# Engineering a nanobody against a peptidase inhibitor of family I36

Target, a family I36 peptidase inhibitor from Bifidobacterium leontopitheci (possibly one domain of it): MNVKRIKTLTTTLLAVVCISSFTVPSAMATAPPGVSPASVTIAPTRGCTDDNAGCWYGHTAQGDMQFSAGDIYSGTWAARGWYTSGNRWGRVGYVFNGRSYERGPVGAYDVIKPPEGTVTGKMVERR

Starting binder, a nanobody (VHH): EVQLVESGGGLVQAGGSLRLSCVASGIISSNAILAWYRQPPGNERDWVATIYGSSTYYADSVKGRFTVSRDNAKNTLYLQMNSLEPEDTATYYCWDYNRRIWGQGTLVTVSS

Here is the predicted structure of the unmutated complex.
């Protein structure tokens, strides 16, 4: 009956809370949890300059994304192509045509190539 | 600055074989992701094969006929092409994903 589907609720956060007032009275309906997605998790950096980091390649060098930490990244990253795992094992999650996929895991210095081609990245896990 | 130079292209009859080389003018990391692409006349570049570490990957259209390999001591990437078909006619390029550099290409023409 109940298949345990993991609900990952990360997150996401709503930001803006502190525009007009100062520190939002966080108590108020000002900040439902999980409203500012990009700032809730660790974030990749732009450009792949470290062969030991994970890299999810984009259309241009400035669009490449580097994942240095051994952790789970969550986000929404357009135009993702091949992912290289660097010095850690890796797994990725993405959306293509409205459907979610997970690929991997792969060991260090390996590649995850989405068979759909260019996808919207949602998750990178590095261990 | 590293440059990539392909060689080994030429005219070959269908069913024949060629081996392409791509020589780098400087050191390429053994962890670099290196690939072959090809551009048929009048078309866009298509991915052919990739090597990263000891792992290799192939487009479905060439799987079983082409083999990518590298010699790190020579800074050279290879593509062994067997059982060539006229549809394999293209300019073949090597690509370094880390540096985002292309070679200048080598033309392969497969005649029937």
């Amino acid at each position: 009956m109940n298949v345990k589907r993991i609900k990952t609720l990360t997150t996401t956060l709503l930001a803006v809370v502190c525009i007009s007032s100062f520190t939002v009275p966080s108590a108020m309906a000002t900040a439902p949890p999980g409203v500012s997605p990009a700032s809730v998790t660790i974030a990749p950096t732009r450009g792949c300059t470290d062969d030991n980091a994970g890299c999810w390649y984009g259309h241009t060098a400035q669009g490449d994304m580097q994942f240095s930490a051994g952790d789970i990244y969550s986000g929404t990253w357009a135009a993702r192509g091949w992912y290289t795992s660097g010095n850690r094992w890796g797994r990725v999650g993405y959306v293509f045509n409205g459907r979610s996929y997970e690929r991997g895991p792969v060991g260090a210095y390996d590649v995850i190539k989405p068979p759909e081609g260019t996808v919207t990245g949602k998750m990178v896990e590095r261990r | 600055e590293v440059q990539l130079v392909e060689s080994g292209g030429g005219l070959v009859q269908a069913g024949g074989s060629l081996r392409l080389s791509c020589v780098a003018s400087g050191i390429i990391s053994s962890n670099a992701i290196l690939a072959w692409y090809r551009q048929p006349p009048g078309n866009e570049r298509d991915w052919v094969a990739t090597i990263y570490g000891s792992s290799t990957y192939y487009a479905d259209s060439v799987k079983g006929r082409f083999t990518v390999s590298r010699d790190n001591a020579k800074n050279t990437l290879y593509l062994q092409m067997n059982s060539l078909e006229p549809e394999d006619t293209a300019t073949y390029y090597c690509w370094d994903y880390n540096r985002r550099i292309w070679g200048q290409g080598t033309l392969v023409t497969v005649s029937s």

The site on the target comprised the strand residues Tyr57, Trp82 and Thr84, the helical Ala61, and surrounding loops bearing Asp51, Gly58 to Thr60, Asp64 and Tyr109 to Lys113. The nanobody met it with all three CDR loops and its framework Trp47. Residues are numbered sequentially along each chain rather than by an antibody scheme, and both chains began with a tyrosine at position 57.

All structures were modeled, and every statement about binding is a prediction drawn from those models, not a measurement. Each mutant was built on, and compared with, the best design up to that point: the running best.

## The CDR3 and CDR2 contacts

The first mutant, Y97Q/R100V, altered the binder's CDR3. Tyr97 had rested against target Tyr57, while Arg100 had lain along target Thr60 and Ala61, hydrogen-bonded to the Gly58 backbone and formed a salt bridge with Asp64. Judged against the running best, Y97Q/R100V conferred diminished predicted binding. The mutant could not be placed reliably on the target. It had lost both an aromatic ring and a positive charge, and either might have been responsible.

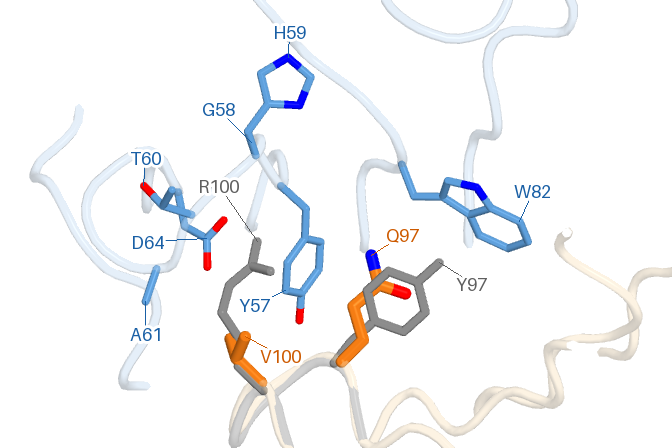
Y97Q/R100V laid onto the earlier pose near target Tyr57, Thr60, Ala61 and Asp64, with old side chains gray, new ones orange and target residues blue. In every panel, a dashed line is a polar contact in that particular model; the discussion ignores those that don't recur across predictions.

Y97D changed only the binder tyrosine that touched target Tyr57. Swapped into the running best, it impaired modeled binding, and no dependable complex emerged. A short carboxylate is costly to bury and was probably a poor partner for the target's ring.

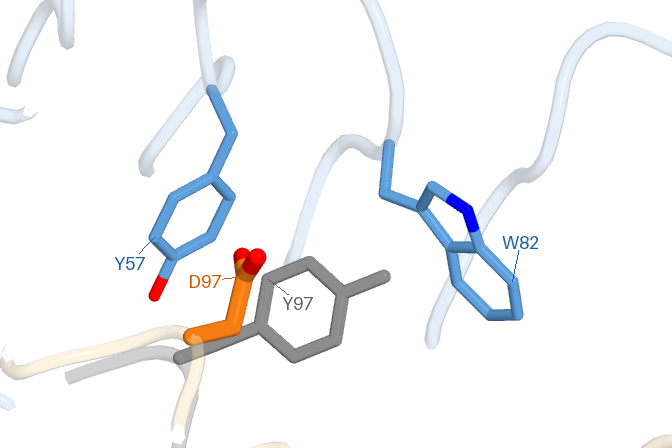
Y97D beside target Tyr57 and Trp82.

Y57F removed the hydroxyl from the binder's own Tyr57, in CDR2, which had hydrogen-bonded to target Asp110 and the Val111 backbone and leaned on Val111. This mutation was expected to lower affinity. The binding orientation became uncertain, suggesting that a ring in this position needed its hydroxyl to sit well against the target's polar groups.

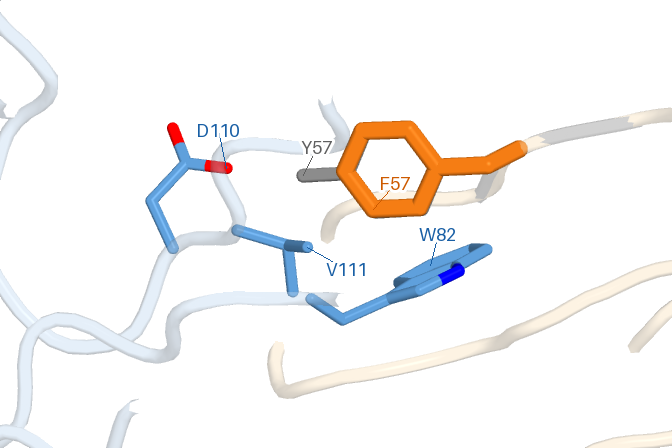
Y57F laid onto the earlier pose near target Trp82, Asp110 and Val111.

Y97I put a branched hydrocarbon in place of the binder ring that met target Tyr57. Predicted affinity was diminished versus the running best, again without a trustworthy placement. Hydrophobicity alone seemed insufficient here; the reach and flat face of tyrosine probably mattered.

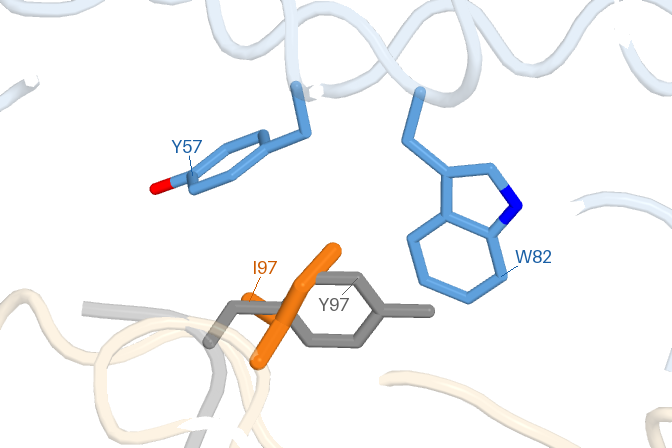
Y97I beside target Tyr57 and Trp82.

R100L replaced the binder arginine that ran past target Thr60 and Ala61 and bonded to Gly58 and Asp64. The binder bearing it was predicted to underperform the running best, which therefore remained the starting design. Its position on the target was unresolved. Leucine could supply nonpolar surface, but neither the hydrogen bond nor the salt bridge, the likely cause of the loss.

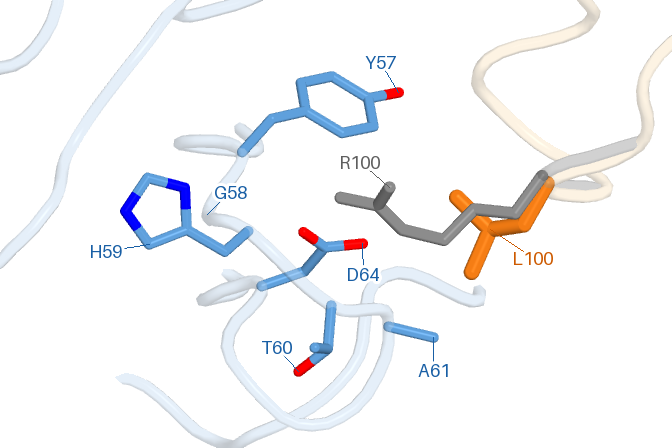
R100L laid onto the earlier pose near target Gly58, Thr60, Ala61 and Asp64.

## Around target Tyr57 and Trp82

I33L/Y57A combined mutations in CDR1 and CDR2. Binder Ile33 had sat against target Tyr57, Trp82 and Thr84, and binder Tyr57 had bonded to target Asp110 and Val111. Judged against the running best, the pair conferred greatly improved predicted binding and was carried forward.

The nanobody shifted on the target. Leu33 kept the partners of isoleucine, while Ala57 gave up the tyrosine's bonds and touched target Trp82. New hydrogen bonds joined binder Ser55 to target Asp110 and binder Asn98 to target Tyr57. A smaller residue at 57 and a differently branched one at 33 may have let the surfaces settle together, but neither mutation was tested alone.

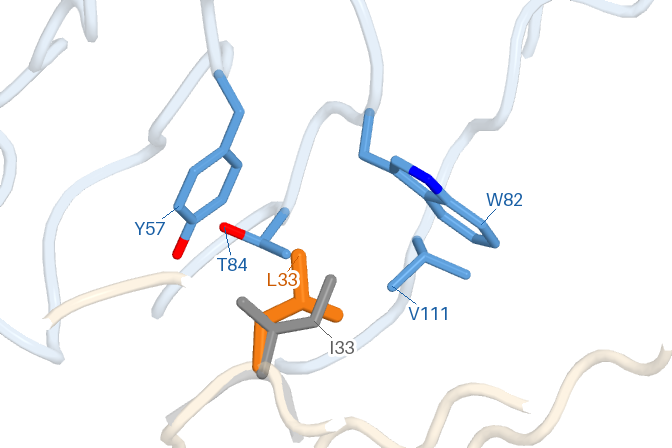
I33L, with the old binder laid onto the new pose, near target Tyr57, Trp82, Thr84 and Val111.

R100K exchanged one basic residue for another. In the shifted complex, binder Arg100 had bonded to the target's Gly58 and Thr60 backbones, touched Thr60 and Ala61, and paired with Asp64. Swapped into the running best, R100K boosted predicted binding and was retained. Lysine lost the Thr60 hydrogen bond but preserved the rest and also touched target His59, while binder Tyr97 gained a hydrogen bond to target Trp82. The slimmer side chain may have delivered the same charge with a better fit.

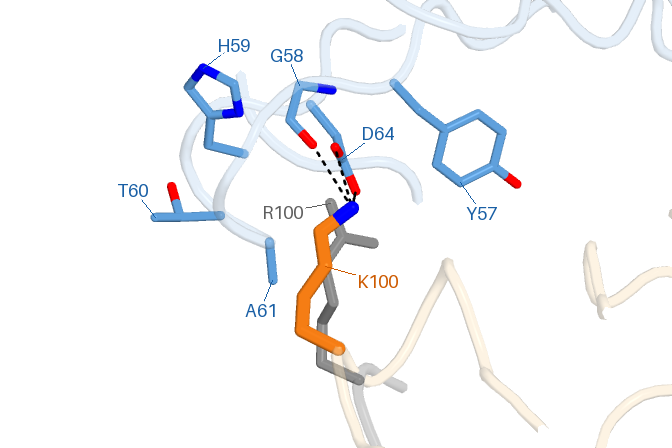
R100K among target Gly58, His59, Thr60, Ala61 and Asp64.

Y97K replaced a binder tyrosine that now lay against both target Tyr57 and Trp82 and hydrogen-bonded to the latter. It was expected to lower affinity sharply. Lysine still reached target Tyr57 but not Trp82, and the nanobody moved. Binder Asn98 and Arg99 gained contacts with target Cys48 and Asp51, whereas binder Trp47 left target Lys113 and binder Lys100 left target Gly58 and Thr60. Tyrosine apparently held CDR3 in register in a way that a flexible chain could not.

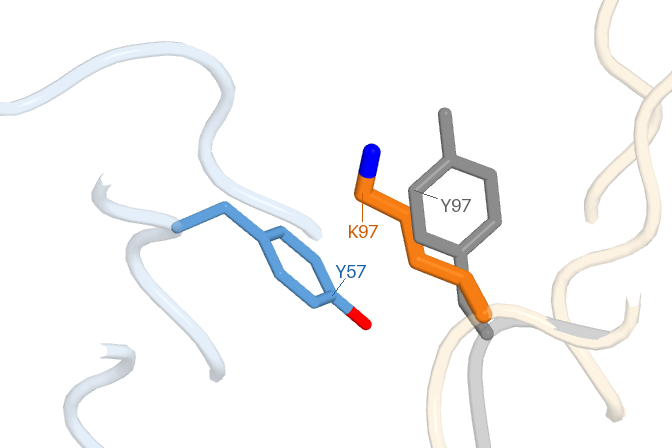
Y97K, with the old binder laid onto the new pose, beside target Tyr57.

## The Asp110 loop and neighboring contacts

L33I/S55G restored isoleucine where binder Leu33 had touched target Tyr57, Trp82 and Thr84, and removed the binder serine that bonded to target Asp110. Predicted affinity was greatly diminished versus the running best, and the model offered no reliable arrangement. Altered branching at 33, the missing hydroxyl at 55, or both could have been the cause.

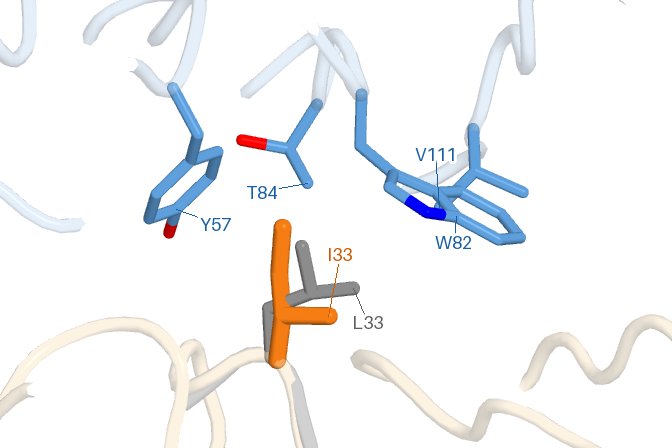
The L33I mutation of L33I/S55G laid onto the earlier pose near target Tyr57, Trp82, Thr84 and Val111.

S55G alone isolated the binder serine and its contact with target Asp110. The binder bearing it was predicted to underperform the running best. Gly55 only grazed target Tyr109 and Asp110, so the serine's hydrogen bond was probably useful. The loss was smaller than with L33I/S55G, implying that leucine suited position 33 better than isoleucine in this background.

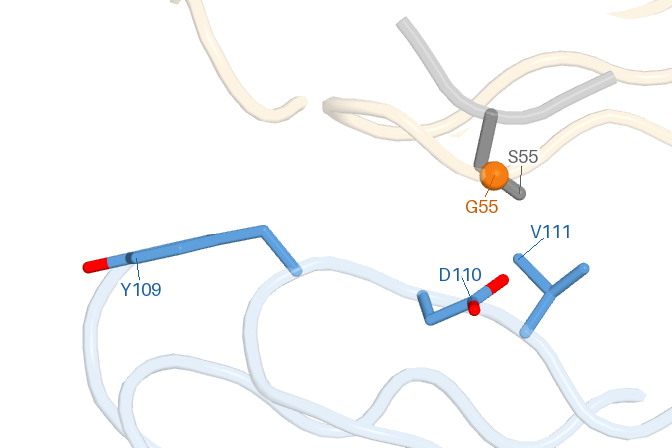
S55G beside target Tyr109, Asp110 and Val111.

Y52D altered a broad CDR2 contact: binder Tyr52 had lain against target Thr84, Tyr109, Asp110 and Val111 and hydrogen-bonded to the Gly86 backbone. Judged against the running best, Y52D conferred much weaker predicted binding. No credible docking resulted. Aspartate was probably too short to fill the space, and it brought a negative charge near target Asp110.

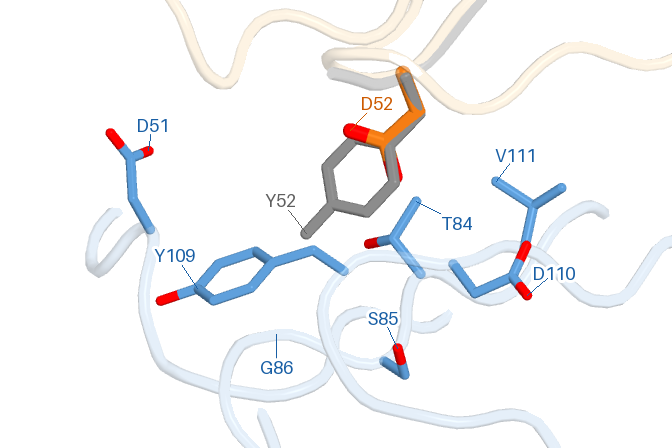
Y52D laid onto the earlier pose near target Thr84, Gly86, Tyr109, Asp110 and Val111.

K100W put an indole where binder Lys100 had followed target His59 to Ala61 and bonded to Gly58 and Asp64. Swapped into the running best, it severely impaired modeled binding, leaving the geometry of the complex in doubt. Like leucine, tryptophan could not balance the charge of Asp64, and its bulk may have added to the problem.

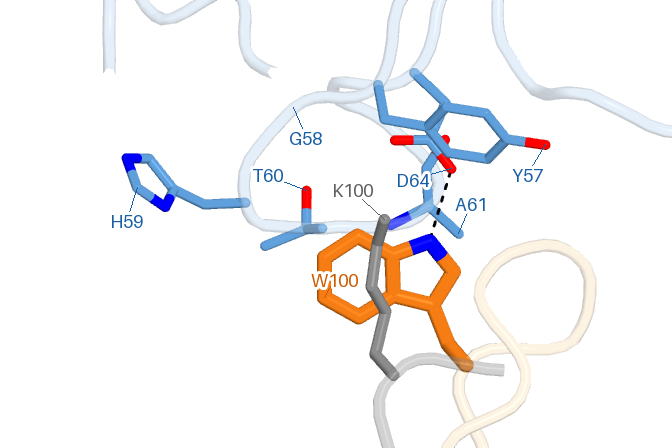
K100W near target Gly58, His59, Thr60, Ala61 and Asp64.

Y52M/A57F replaced binder Tyr52, which spanned target Thr84, Gly86 and Tyr109 to Val111, and enlarged binder Ala57, which touched target Trp82. The pair was expected to lower affinity. Met52 kept only Thr84 and Tyr109 as partners, while Phe57 touched Trp82 and Val111. Binder Asn31 also lost contact with target Asp51, and binder Ser55 no longer lay closely against target Asp110. Methionine seemed only a partial substitute for the ring, though the effect could not be divided between the mutations.

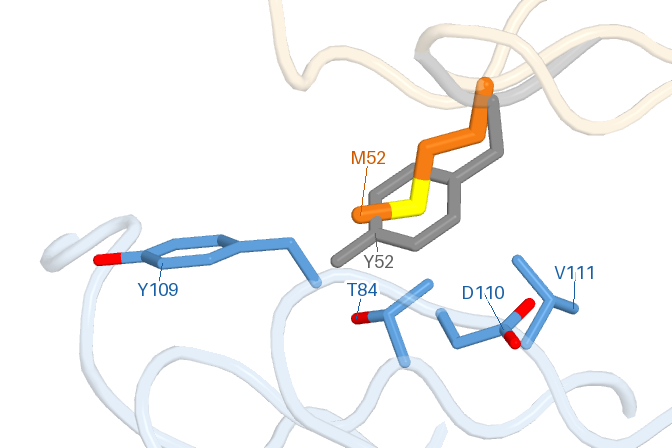
The Y52M mutation of Y52M/A57F, with the old binder laid onto the new pose, near target Thr84 and Tyr109 to Val111.

## From target Asp51 across the site

N31Y enlarged a CDR1 residue of the binder that had touched only target Asp51. Predicted affinity improved over the running best, and the mutation was kept. Tyr31 retained that contact and also reached target Tyr109. The longer, aromatic side chain probably covered surface that asparagine had left unused.

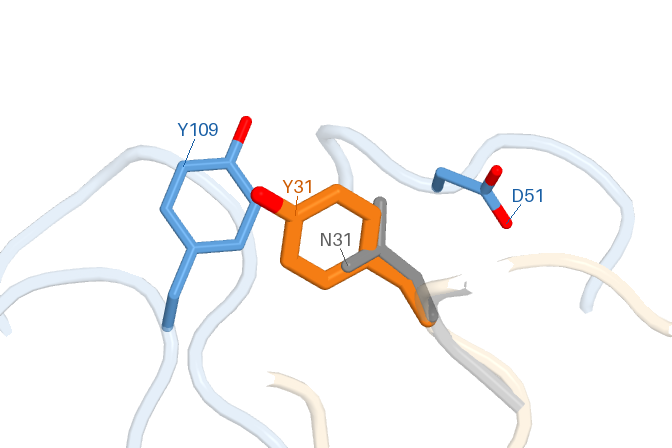
N31Y beside target Asp51 and Tyr109.

Y52N substituted a small, neutral amide for the binder ring lying between target Thr84, Gly86 and Tyr109 to Val111. The binder bearing it was predicted to fall far short of the running best, and it could not be positioned with any certainty. Because asparagine is uncharged, repulsion was unlikely to be the whole explanation for Y52D; loss of the ring was the common factor.

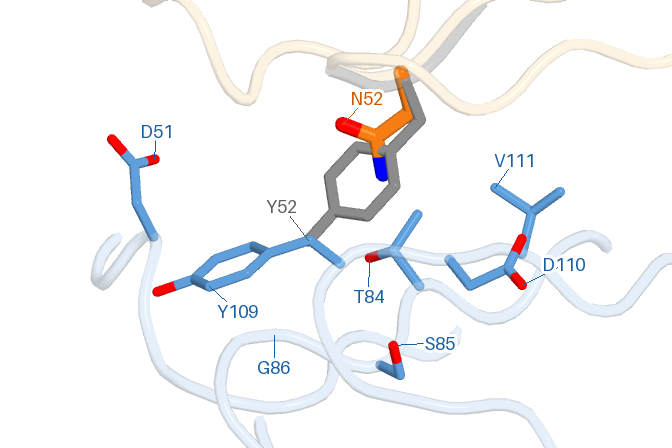
Y52N laid onto the earlier pose near target Thr84, Gly86, Tyr109, Asp110 and Val111.

Y52E placed a longer polar side chain at the same binder position, in place of the ring contacts and the bond to target Gly86. Judged against the running best, it conferred greatly diminished predicted binding. Once more the model gave no dependable complex. Extra length evidently did not replace an aromatic face, and proximity to target Asp110 may have penalized the charge.

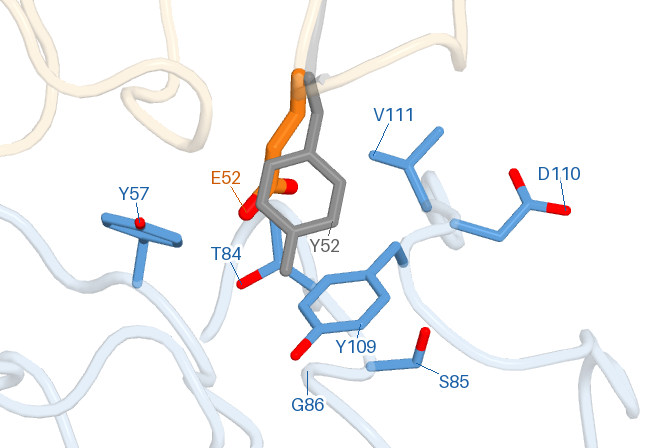
Y52E laid onto the earlier pose near target Thr84, Gly86, Tyr109, Asp110 and Val111.

N98W replaced the CDR3 asparagine that touched and hydrogen-bonded to target Tyr57. Swapped into the running best, it strongly impaired predicted binding. Trp98 lay instead along target Cys48, Thr49, Asp50 and Asp51 and bonded to the Cys48 backbone. The indole was probably too large for the original position, and contact with this acidic loop did not appear to repay the loss of Tyr57.

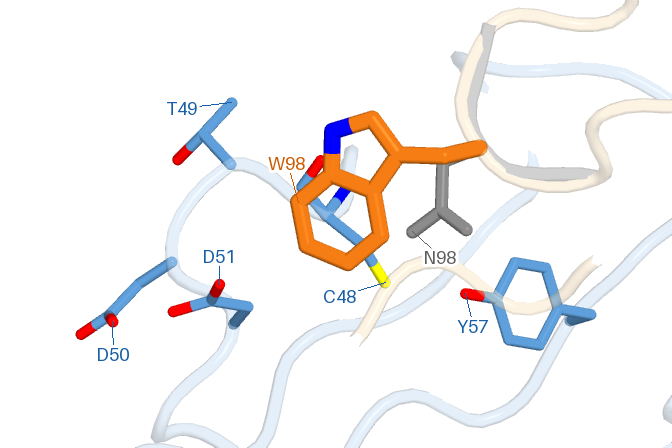
N98W, with the old binder laid onto the new pose, near target Cys48 to Asp51 and Tyr57.

S29G/L33N changed binder Ser29, which had hydrogen-bonded to target Asp51, and binder Leu33, which had nestled against target Tyr57, Trp82 and Thr84. It was expected to lower affinity substantially. Gly29 still bonded to Asp51 through its backbone, while Asn33 bonded to target Tyr57 and touched Trp82 but lost Thr84.

The nanobody shifted much as it had with Y97K. Binder Asn98 and Arg99 engaged target Cys48 and Asp51, while binder Tyr31 left Asp51 and binder Trp47 left target Trp82 and Lys113. A polar amide in the hydrophobic center was a plausible cause, but a contribution from the glycine could not be excluded.

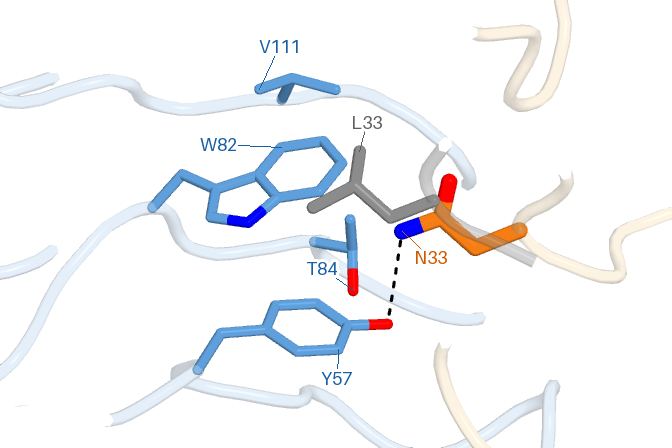
The L33N mutation of S29G/L33N near target Tyr57, Trp82, Thr84 and Val111.

K100Y replaced the binder lysine that touched target Thr60 and Ala61, bonded to Gly58 and paired with Asp64. Predicted affinity was far below that of the running best. Tyr100 hydrogen-bonded to Asp64 but left the Gly58 to Ala61 segment, touching target Gly47 and bonding to the Cys48 backbone instead. A neutral hydrogen bond apparently could not stand in for the salt bridge and the flexible chain behind it.

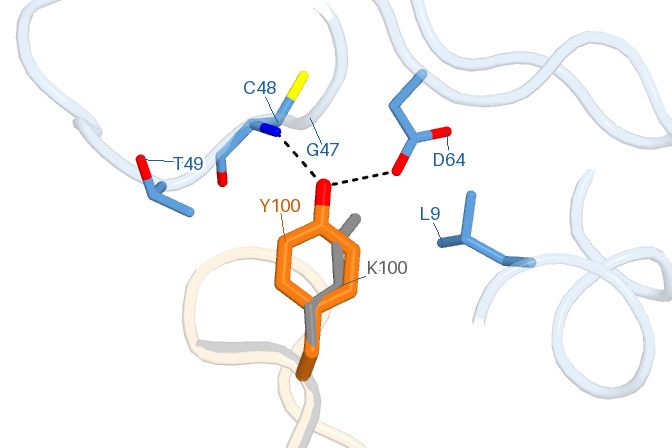
K100Y, with the old binder laid onto the new pose, near target Gly47, Cys48, Thr49 and Asp64.

## What the target asked of a binder

The best design overall carried N31Y/I33L/Y57A/R100K. It was predicted to bind far better than the starting nanobody, and its interface was modeled with confidence.

Final sequence: EVQLVESGGGLVQAGGSLRLSCVASGIISSYALLAWYRQPPGNERDWVATIYGSSTAYADSVKGRFTVSRDNAKNTLYLQMNSLEPEDTATYYCWDYNRKIWGQGTLVTVSS

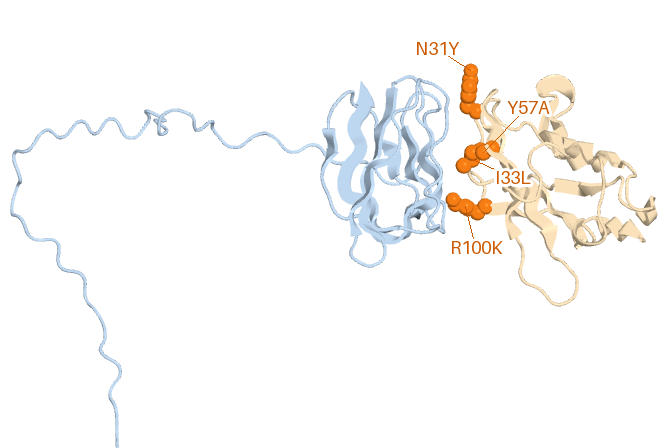
The final complex, with the target pale blue, the binder pale orange and the side chains that differ from the start as orange spheres.

The predictions favored a hydrophobic and aromatic center over target Tyr57 and Trp82. The binder supplied it with leucine at 33 and tyrosine at 97, supported by Trp47 and Thr50, which were never varied. Alanine at 57 suited this arrangement, although its benefit was seen only together with Leu33. Binder Tyr52 was the other main aromatic anchor, spanning target Thr84, Gly86 and Tyr109 to Val111, and tyrosine at 31 extended the coverage to Asp51 and Tyr109.

Around that center, the models favored well-placed polar groups on the binder: Ser55 for target Asp110, the compact Asn98 for target Tyr57, and a long, positively charged residue at 100 for target Asp64, with lysine ahead of arginine. They disfavored removing the ring at 52 or 97, placing uncharged residues at 100, putting tryptophan at 98 and, less certainly, making position 33 polar. Mutants that gained contacts around target Cys48 at the expense of the central ones were consistently predicted to bind much more weakly.